# Fitting an antibody around an aspartate

An aspartate on a helix sits at the center of this site, where three residues of the starting antibody meet it with hydrogen bonds or a salt bridge. It belongs to the target, a bacterial putative Se/S carrier protein-like domain-containing protein. Every structure and change in binding described here is computed, not measured.

Target sequence: MPSPFLHEPTCVVILFSIHFVLKAEKLLKKESITHDVIPVPREISSDCGMAVEFLCRDQERVMDLLRSASIHIAGLYRRKGEGGFCLLSISA

Starting antibody Fv: VH: QVQLQESGPGLVKPSETLSLTCTVSGSSLSSYVWHWVRQPPGKGLEGLGVIYGSGETLYNSALMSRVTISKDNSKSQVSLKMSSLTAADTAVYYCARREPLKGMDVWGQGTTVTVSS VL: DIQMTQSPSSLSASLGDRVTISCSASQGIYGYLNWYQQKPDGTVKLLIYYTNNLQSGVPSRFSGSGSGTDYTLTISSLQPEDIATYYCQQSNPASWTFGGGTKLEIK

Modelled complex:
Amino acid sequence: MPSPFLHEPTCVVILFSIHFVLKAEKLLKKESITHDVIPVPREISSDCGMAVEFLCRDQERVMDLLRSASIHIAGLYRRKGEGGFCLLSISA
Amino acid sequence: QVQLQESGPGLVKPSETLSLTCTVSGSSLSSYVWHWVRQPPGKGLEGLGVIYGSGETLYNSALMSRVTISKDNSKSQVSLKMSSLTAADTAVYYCARREPLKGMDVWGQGTTVTVSS
Amino acid sequence: DIQMTQSPSSLSASLGDRVTISCSASQGIYGYLNWYQQKPDGTVKLLIYYTNNLQSGVPSRFSGSGSGTDYTLTISSLQPEDIATYYCQQSNPASWTFGGGTKLEIK
């Protein structure tokens, strides 16, 4: 299967543990929000871990769900066209 | 049946701090997002901020230096404090509830606050 | 912050008319747009959330549409109880911004 995101801009949220990543994934799946669980991009951190990628147009929905479930984020990033990342928010 | 009731002083003086309480019956606080919204006389609705079940808050950027929203789960209360009042803060103040991703489906009746010398 | 511009500011229509109220955002809001009804006594009721989802208990004559920056509330056949002020609201968690309102009266 090719990328579920097609050519739309994507955002990546970094969470504090795999437990929170799995909880976030369940919430996004329940609400039918397109997402993928990915390794934390090395451009963001050299730490081993998992992150959640989703369409940036869904950013407000994703954050509303995470906040409502008491899932705090380490950071929220937008993936740039040249392979880098732009930090959008930290610690929320 | 979920009911929200705002309470607080009807008249406050300029420069003082407004304190309002929203008492919630028929619903837990922890599963919902709670809003404060106001409406100055003859004007539209203005969102002041929200508090999530977790206690995390987000505020209207124009007012965030003066507004604090808190909750007390044991008393089923959501509170608003607003400092440095001026006549421009005269309004009807509402509390409201919503589920994640949805709109504010339950509103209180509103309480009138007048800021006057 | 996202600014919400609502038009018209007031409107008068006859019973049975199709009424359309517009709401424009200063930037794309991806469908995060709700509609509320405020009766003359001040009571507020959610009509529509996320562009076009009708809230439970709201009559089917109400509908919503739109995308990007431009959104519309439609009342297919105006009824006497629809006398109210209508507000759009973008539901960005960081700034829940309302439109200026549309006061609807019946001729």
């Amino acid at each position: 299967m090719p990328s579920p995101f097609l050519h739309e801009p994507t955002c990546v949220v970094i969470l504090f543990s795999i437990h929170f990543v799995l909880k976030a994934e369940k919430l996004l799946k329940k609400e039918s929000i397109t997402h993928d669980v990915i390794p934390v991009p090395r451009e963001i951190s050299s730490d081993c871990g998992m992150a959640v990628e989703f369409l940036c147009r869904d950013q407000e929905r994703v954050m509303d769900l995470l906040r409502s479930a008491s899932i705090h984020i380490a950071g929220l990033y937008r993936r740039k066209g040249e392979g880098g990342f732009c930090l959008l928010s930290i610690s929320a | 049946q979920v009911q929200l009731q705002e309470s607080g002083p009807g008249l406050v003086k300029p420069s003082e701090t407004l304190s309002l309480t929203c008492t919630v019956s028929g619903s837990s606080l922890s599963s919902y997002v709670w809003h404060w919204v106001r409406q100055p006389p003859g004007k539209g609705l203005e969102g002041l901020g929200v508090i999530y079940g977790s206690g995390e808050t987000l505020y209207n950027s124009a007012l965030m230096s003066r507004v604090t929203i808190s909750k007390d789960n044991s008393k089923s209360q959501v509170s608003l404090k607003m400092s440095s009042l001026t006549a421009a803060d005269t309004a009807v103040y509402y509390c409201a509830r919503r589920e994640p991703l949805k709109g504010m489906d339950v509103w209180g009746q509103g309480t009138t606050v007048t800021v006057s010398s | 912050d996202i600014q919400m511009t609502q038009s018209p500011s007031s409107l008068s229509a006859s019973l049975g008319d199709r009424v359309t109220i517009s709401c424009s955002a200063s930037q794309g809001i991806y469908g995060y747009l709700n509609w509320y009804q405020q009766k003359p006594d001040g009571t507020v009721k959610l009509l529509i959330y996320y562009t076009n989802n009708l809230q439970s208990g709201v009559p089917s004559r109400f509908s919503g549409s739109g995308s990007g920056t431009d959104y519309t509330l439609t009342i297919s056949s105006l009824q006497p109880e629809d006398i109210a002020t209508y507000y759009c609201q973008q539901s960005n968690p960081a700034s829940w911004t309302f439109g200026g309102g549309t006061k609807l009266e019946i001729k």

Numbering runs sequentially along each chain. Antibody residues are marked heavy or light; the others, including that aspartate, Asp64, are the target's. Each step mutates the template, the best design so far.

## 1. Light Tyr32→Glu

In CDR-L1, light Tyr32 hydrogen-bonds to the Arg57 backbone and rests against Arg61. Does glutamate undermine what the template already does well?

No, it is predicted to keep pace, and the template stays. Glutamate only grazes Arg57, Glu60 and Arg61, so the ring seems dispensable.

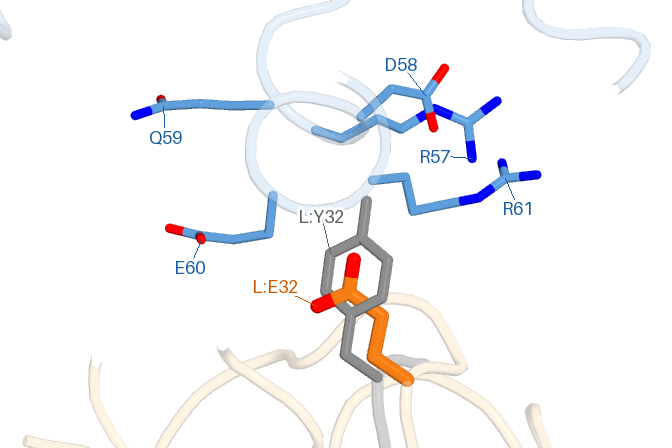
Light Tyr32→Glu, with the old side chain gray, the new one orange, and target residues Arg57 through Arg61 blue. These views use one predicted model apiece and draw its polar contacts as dashes; the discussion ignores those that don't recur across predictions.

## 2. Heavy Leu101→Phe

Heavy Leu101, in CDR-H3, nestles among Glu31, Arg61 and Leu65 and makes a backbone hydrogen bond to Asp64. Should phenylalanine be considered a downgrade?

Yes, a large predicted downgrade. No reliable binding arrangement emerges, perhaps because the rigid ring fits poorly among these helical residues.

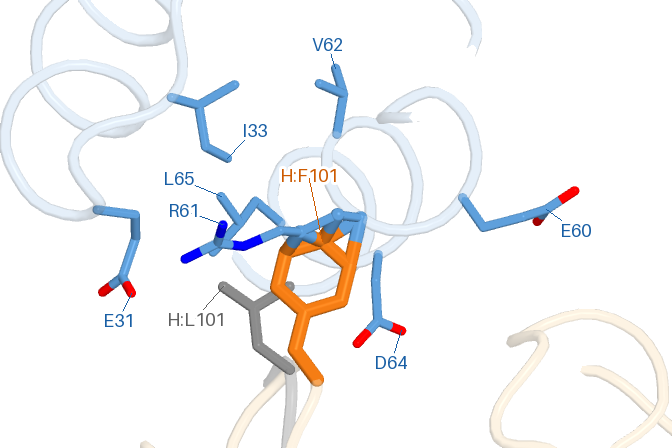
Heavy Leu101→Phe with Glu31, Arg61, Asp64 and Leu65.

## 3. Heavy Leu101→Tyr

Does tyrosine, replacing the same leucine beside Glu31, Arg61 and Leu65, make a better or a worse binder?

A far worse one, by prediction, again with no dependable placement. A hydroxyl could bond to the charged neighbors, but apparently cannot make up for the ring.

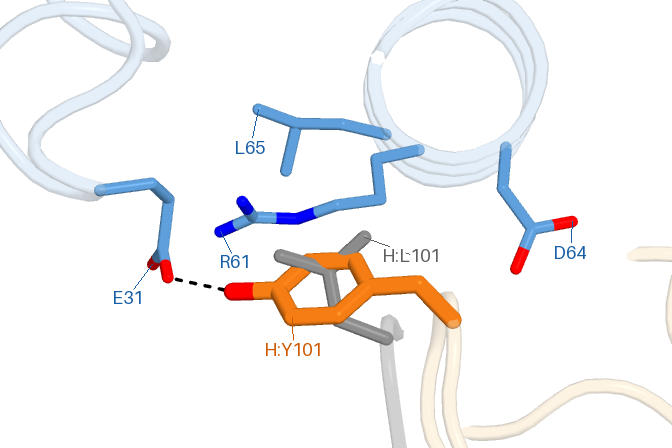
Heavy Leu101→Tyr with Glu31, Arg61, Asp64 and Leu65.

## 4. Heavy Tyr52→Phe + heavy Leu101→Glu

Heavy Tyr52, in CDR-H2, hydrogen-bonds to Asp64 and lies against Arg67 and Ser68, while heavy Leu101 touches Glu31, Arg61 and Leu65. What happens when they become phenylalanine and glutamate?

Predicted binding deteriorates sharply, and the complex is uncertain. Losing the hydroxyl or bringing negative charge near Glu31 and Asp64 could each be responsible.

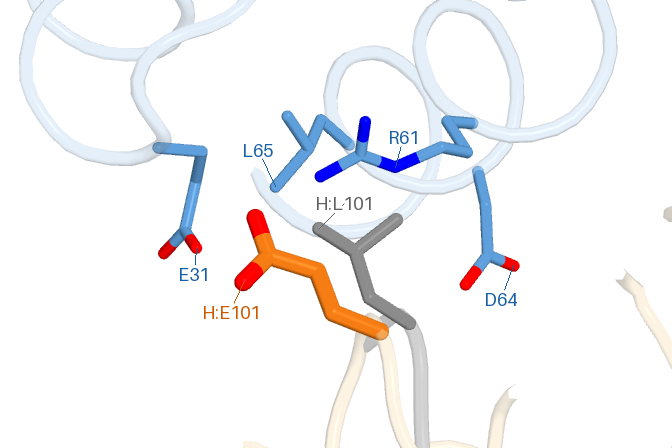
Heavy Leu101→Glu, overlaid on the template's pose, with Glu31, Arg61, Asp64 and Leu65.

## 5. Heavy Tyr52→Ser + light Pro93→Leu

Heavy Tyr52 bonds to Asp64, and light Pro93, in CDR-L3, leans on Glu60 and Asp64. Is the variant with serine and leucine a stronger binder?

No, it is modelled as much weaker, with no trustworthy orientation. Serine may be too short to replace tyrosine, or leucine may crowd the helix.

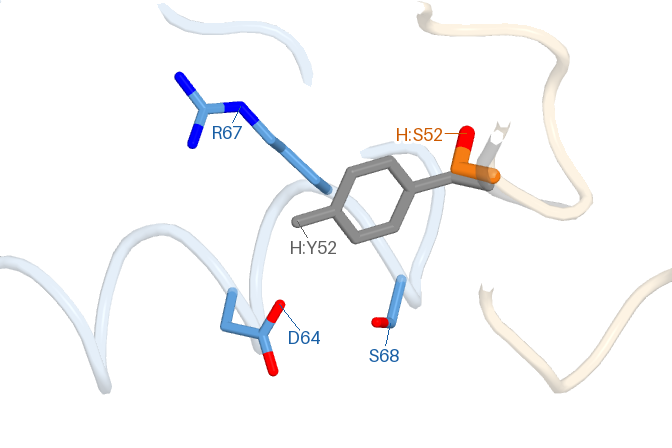
Heavy Tyr52→Ser, overlaid on the template's pose, with Asp64, Arg67 and Ser68.

## 6. Heavy Leu101→Gln + light Tyr30→Phe

Heavy Leu101 sits against Glu31, Arg61 and Leu65, and light Tyr30, in CDR-L1, against Arg57. Do glutamine and phenylalanine undermine the template?

Yes, predicted binding suffers badly and the antibody cannot be placed reliably. Polar glutamine beside Leu65 is the likelier culprit, since phenylalanine preserves a ring, but neither mutation is tested alone.

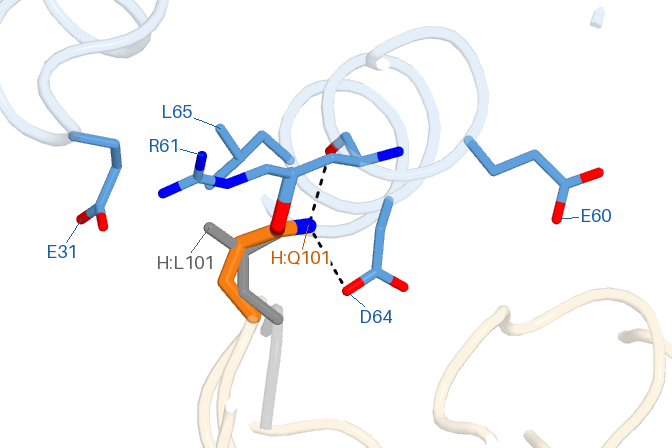
Heavy Leu101→Gln with Glu31, Arg61, Asp64 and Leu65.

## 7. Heavy Glu56→Arg + heavy Pro100→Leu

Heavy Glu56, in CDR-H2, forms a salt bridge with Arg67, and heavy Pro100, in CDR-H3, touches Ser68. Do arginine and leucine amount to a downgrade?

Yes, a steep computed downgrade, leaving the contacts unresolved. Repulsion from Arg67 is one possible cause, and a loop loosened by losing proline is another.

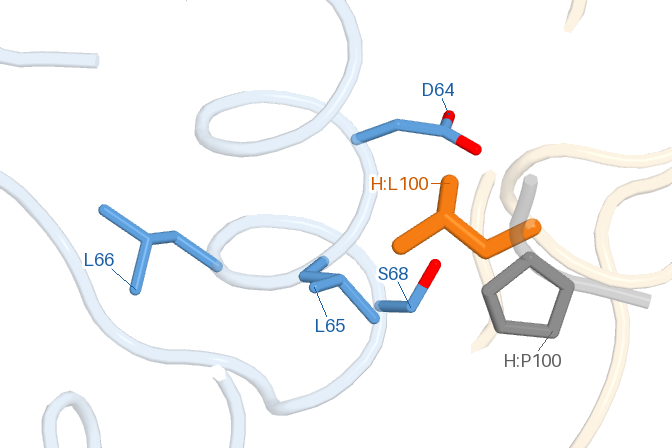
Heavy Pro100→Leu, overlaid on the template's pose, with Asp64, Leu65 and Ser68.

## 8. Heavy Ser54→Pro + light Trp96→Arg

Heavy Ser54, in CDR-H2, touches Ser70 on a target loop, while light Trp96, in CDR-L3, has no consistent target contact. Do proline and arginine make a better or a worse binder?

A better one, as predicted, and the pair enters the template. Proline reaches Ser68 as well as Ser70 and may stiffen its own loop. Arginine makes no lasting contact here, though either mutation could contribute.

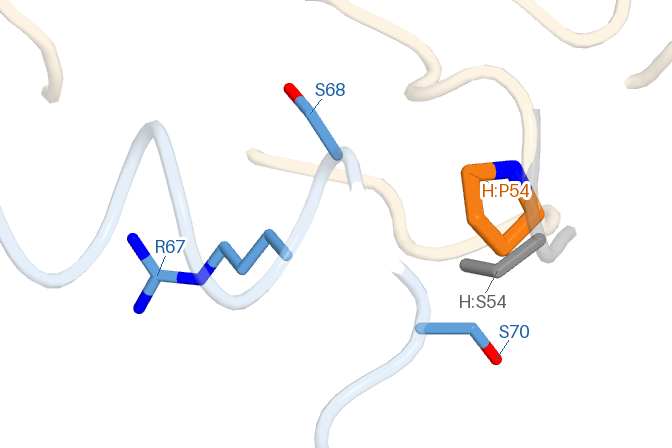
Heavy Ser54→Pro with Arg67, Ser68 and Ser70.

## 9. Heavy Pro100→His + light Pro93→Asn

Heavy Pro100 rests on Ser68 and light Pro93 on Glu60. What happens to binding with histidine and asparagine in their places?

It is expected to deteriorate greatly. No convincing complex appears; removing two prolines may leave both CDR3 loops less able to hold their shape.

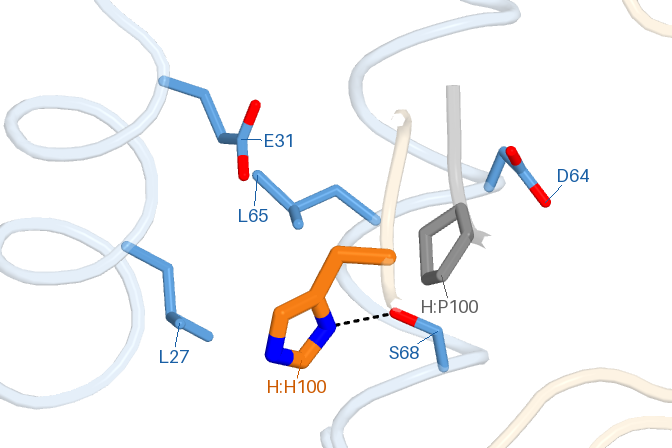
Heavy Pro100→His with Glu31, Asp64, Leu65 and Ser68.

## 10. Heavy Tyr52→Ile + light Tyr50→His

Heavy Tyr52 bonds to Asp64 and covers Arg67 and Ser68, while light Tyr50, in CDR-L2, brushes Arg61. Do isoleucine and histidine give a stronger binder?

No, the prediction is a weaker one. The antibody sits differently, with isoleucine against Leu87, Ser89 and Ile90 and histidine lacking a stable partner. Losing the bond to Asp64 may help dislodge it.

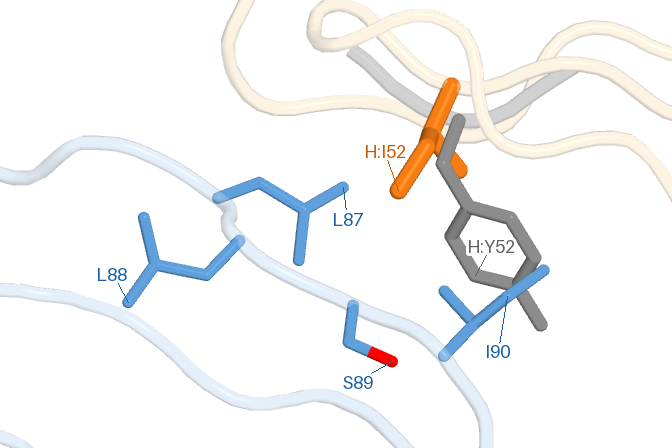
Heavy Tyr52→Ile with Leu87 through Ile90, the old binder overlaid on the new pose.

## 11. Heavy Pro54→Arg + heavy Leu101→Ser

Heavy Pro54 contacts Ser68 and Ser70, and heavy Leu101 contacts Glu31, Arg61 and Leu65. Do arginine and serine undermine that arrangement?

Yes, severely in the prediction, which yields no secure fit. Serine probably leaves leucine's space underfilled, and arginine may be awkward near Arg67.

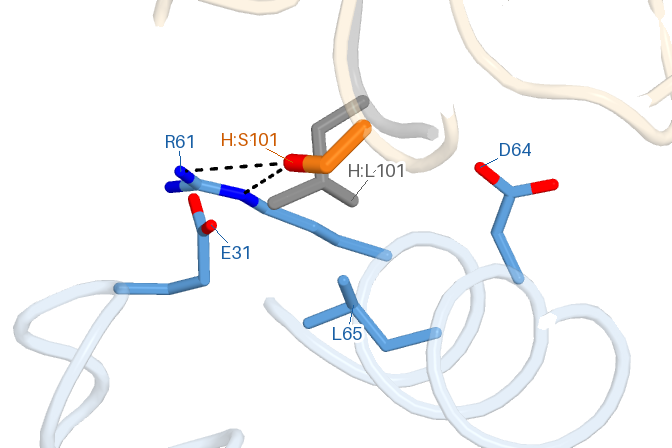
Heavy Leu101→Ser with Glu31, Arg61, Asp64 and Leu65.

## 12. Heavy Pro100→Ile

Heavy Pro100 touches only Ser68. Should isoleucine count as a downgrade?

Yes, a predicted downgrade, although isoleucine reaches Asp64 and Leu65 as well as Ser68. The wider contact does not explain the loss; proline's restraint on the backbone may matter more than extra surface.

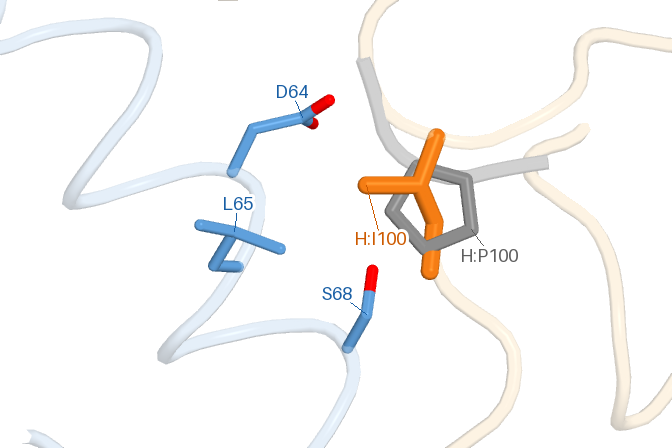
Heavy Pro100→Ile with Asp64, Leu65 and Ser68.

## 13. Heavy Val33→Ile + light Tyr32→Gln

Heavy Val33, in CDR-H1, skims Ser68. Light Tyr32 now hydrogen-bonds to Asp58 and the Arg57 backbone and lies against Arg57 and Arg61. Is the binder better or worse with isoleucine and glutamine?

Better, by computation, and both join the template. Isoleucine lightly touches Asp64 and Ser68, glutamine keeps only the backbone bond, and light Pro93 eases off Glu60. These sparser contacts do not explain the gain or show which mutation supplies it.

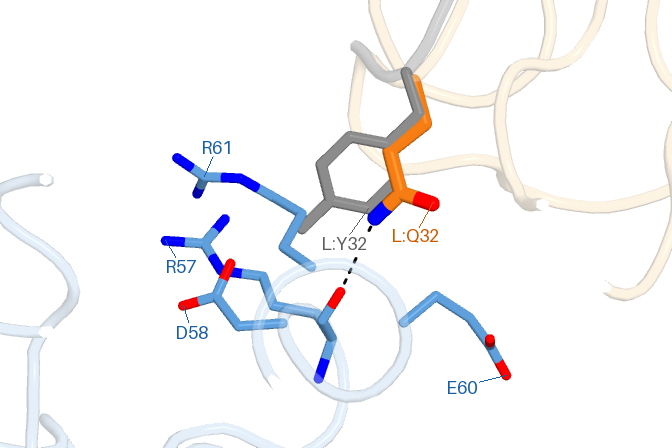
Light Tyr32→Gln with Arg57, Asp58, Glu60 and Arg61.

## 14. Heavy Pro54→Ser + heavy Leu101→Val

Heavy Pro54 meets Ser68 and Ser70, and heavy Leu101 meets Glu31, Arg61, Asp64 and Leu65. What happens with serine and valine instead?

Predicted binding falls a long way. Valine keeps leucine's partners and light Tyr50 gains a hydrogen bond to Arg61, but serine merely grazes Arg67 and Ser70. Lost proline packing, a looser fit from the shorter valine, or both may be responsible.

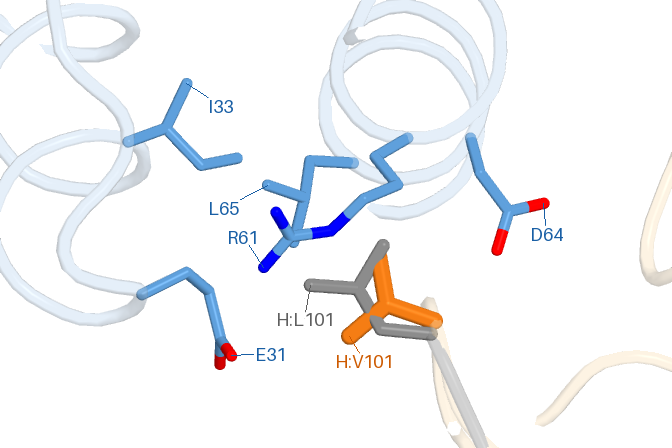
Heavy Leu101→Val with Glu31, Arg61, Asp64 and Leu65.

## 15. Heavy Pro100→Lys + light Asn92→Arg

Heavy Pro100 lies against Ser68, and light Asn92, in CDR-L3, against Glu60. Is the variant with lysine and arginine a stronger binder?

No, it is predicted to be far weaker. Lysine forms a salt bridge with Glu31, and arginine with Glu60. However, lysine also approaches positive Lys30, and heavy Leu101 loses its backbone bond to Asp64. Those costs seem to outweigh both bridges and added packing by heavy Leu101 and light Pro93.

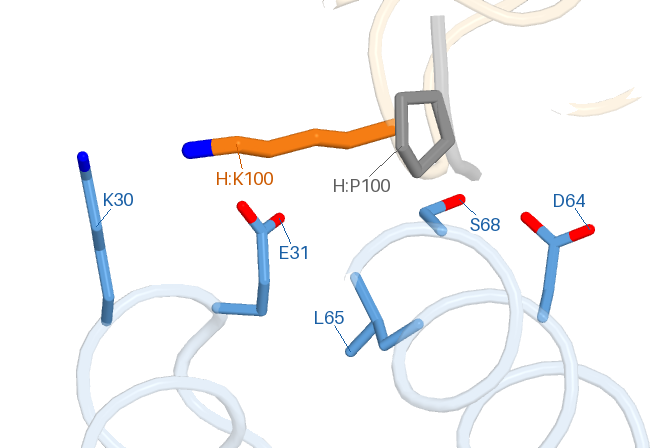
Heavy Pro100→Lys with Lys30, Glu31, Asp64 and Ser68.

## 16. Light Pro93→Ser

Light Pro93 now only brushes Glu60 and Asp64. Does serine undermine what the template does well?

No, it builds on it in the prediction and is carried forward. Serine itself hardly meets Glu60, but heavy Tyr52 gains a hydrogen bond to Arg67, light Asn92 gains one to the Arg57 backbone, and light Arg96 settles against Glu60. A more pliable loop may let these residues seat better.

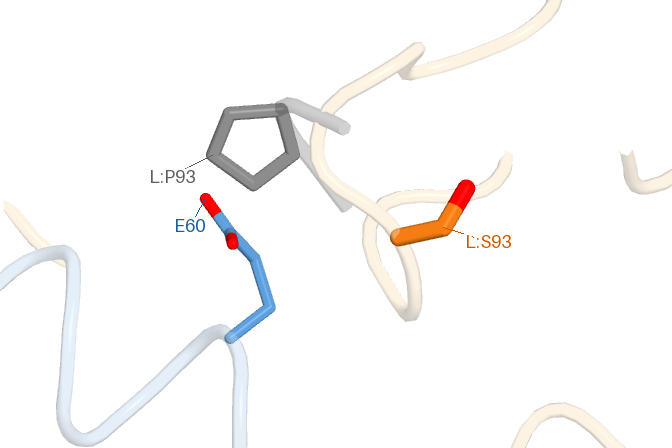
Light Pro93→Ser with Glu60, the old binder overlaid on the new pose.

## 17. Heavy Glu56→Arg

Heavy Glu56 lies along Arg67 and forms a salt bridge with it. Is arginine a downgrade?

No, it is predicted to be essentially a lateral move, so the template stays. Arginine still rests against Arg67 despite their like charges, suggesting that the bridge adds little. This points toward heavy Pro100→Leu as the problem in step 7, although that template differs.

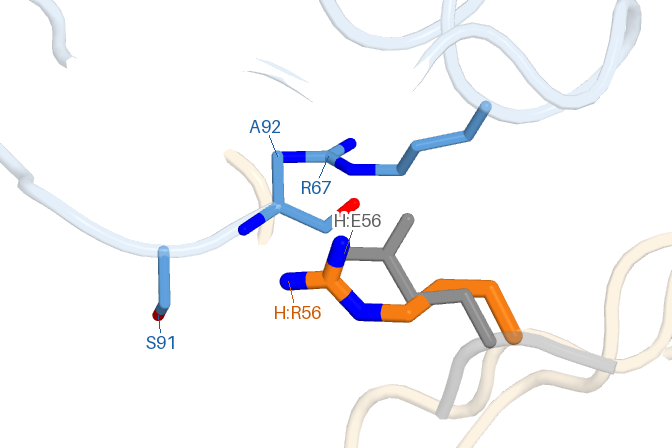
Heavy Glu56→Arg with Arg67, Ser91 and Ala92.

## Which design comes out best?

The design from step 16 does, with predicted binding far better than at the start. It carries heavy Val33→Ile + heavy Ser54→Pro + light Tyr32→Gln + light Pro93→Ser + light Trp96→Arg.

Final sequence: VH: QVQLQESGPGLVKPSETLSLTCTVSGSSLSSYIWHWVRQPPGKGLEGLGVIYGPGETLYNSALMSRVTISKDNSKSQVSLKMSSLTAADTAVYYCARREPLKGMDVWGQGTTVTVSS VL: DIQMTQSPSSLSASLGDRVTISCSASQGIYGQLNWYQQKPDGTVKLLIYYTNNLQSGVPSRFSGSGSGTDYTLTISSLQPEDIATYYCQQSNSASRTFGGGTKLEIK

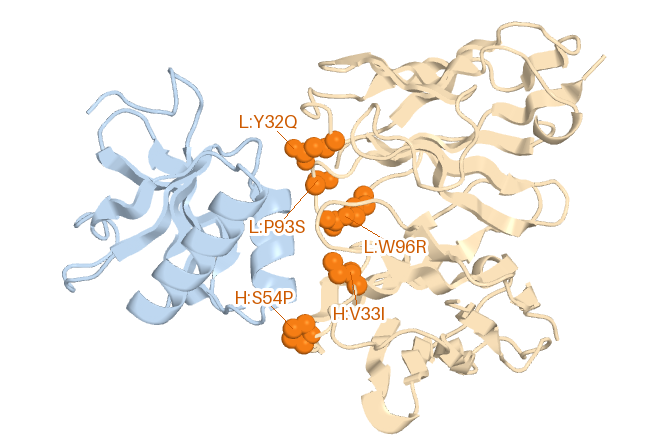
The final complex, with the target pale blue, the binder pale orange, and side chains that differ from the start as orange spheres.

## What does this target want from a binder?

The predictions favor surrounding Asp64 with hydrogen-bond donors and positive charge. In the confidently modelled final complex, it bonds to heavy Tyr52 and the heavy Leu101 backbone and forms salt bridges with heavy Arg98 and light Arg96. The latter also pairs with Glu60, despite lying near Arg67.

Around that center, they favor a medium-sized, nonpolar leucine at heavy 101, tyrosine's ring and hydroxyl at heavy 52, and compact prolines at heavy 54 and 100 beside Ser68. Small, flexible serine suits light 93. Light 32 needs no ring, as glutamine keeps the bond to Arg57, and heavy 56 accepts either charge. Of the retained mutations, only light Ser93 is tested alone.

The predictions argue against aromatic rings at heavy 101 and, from paired mutations, against shorter or polar side chains there. Every variant replacing heavy Tyr52 or heavy Pro100 also fares worse, even when it gains contacts or salt bridges.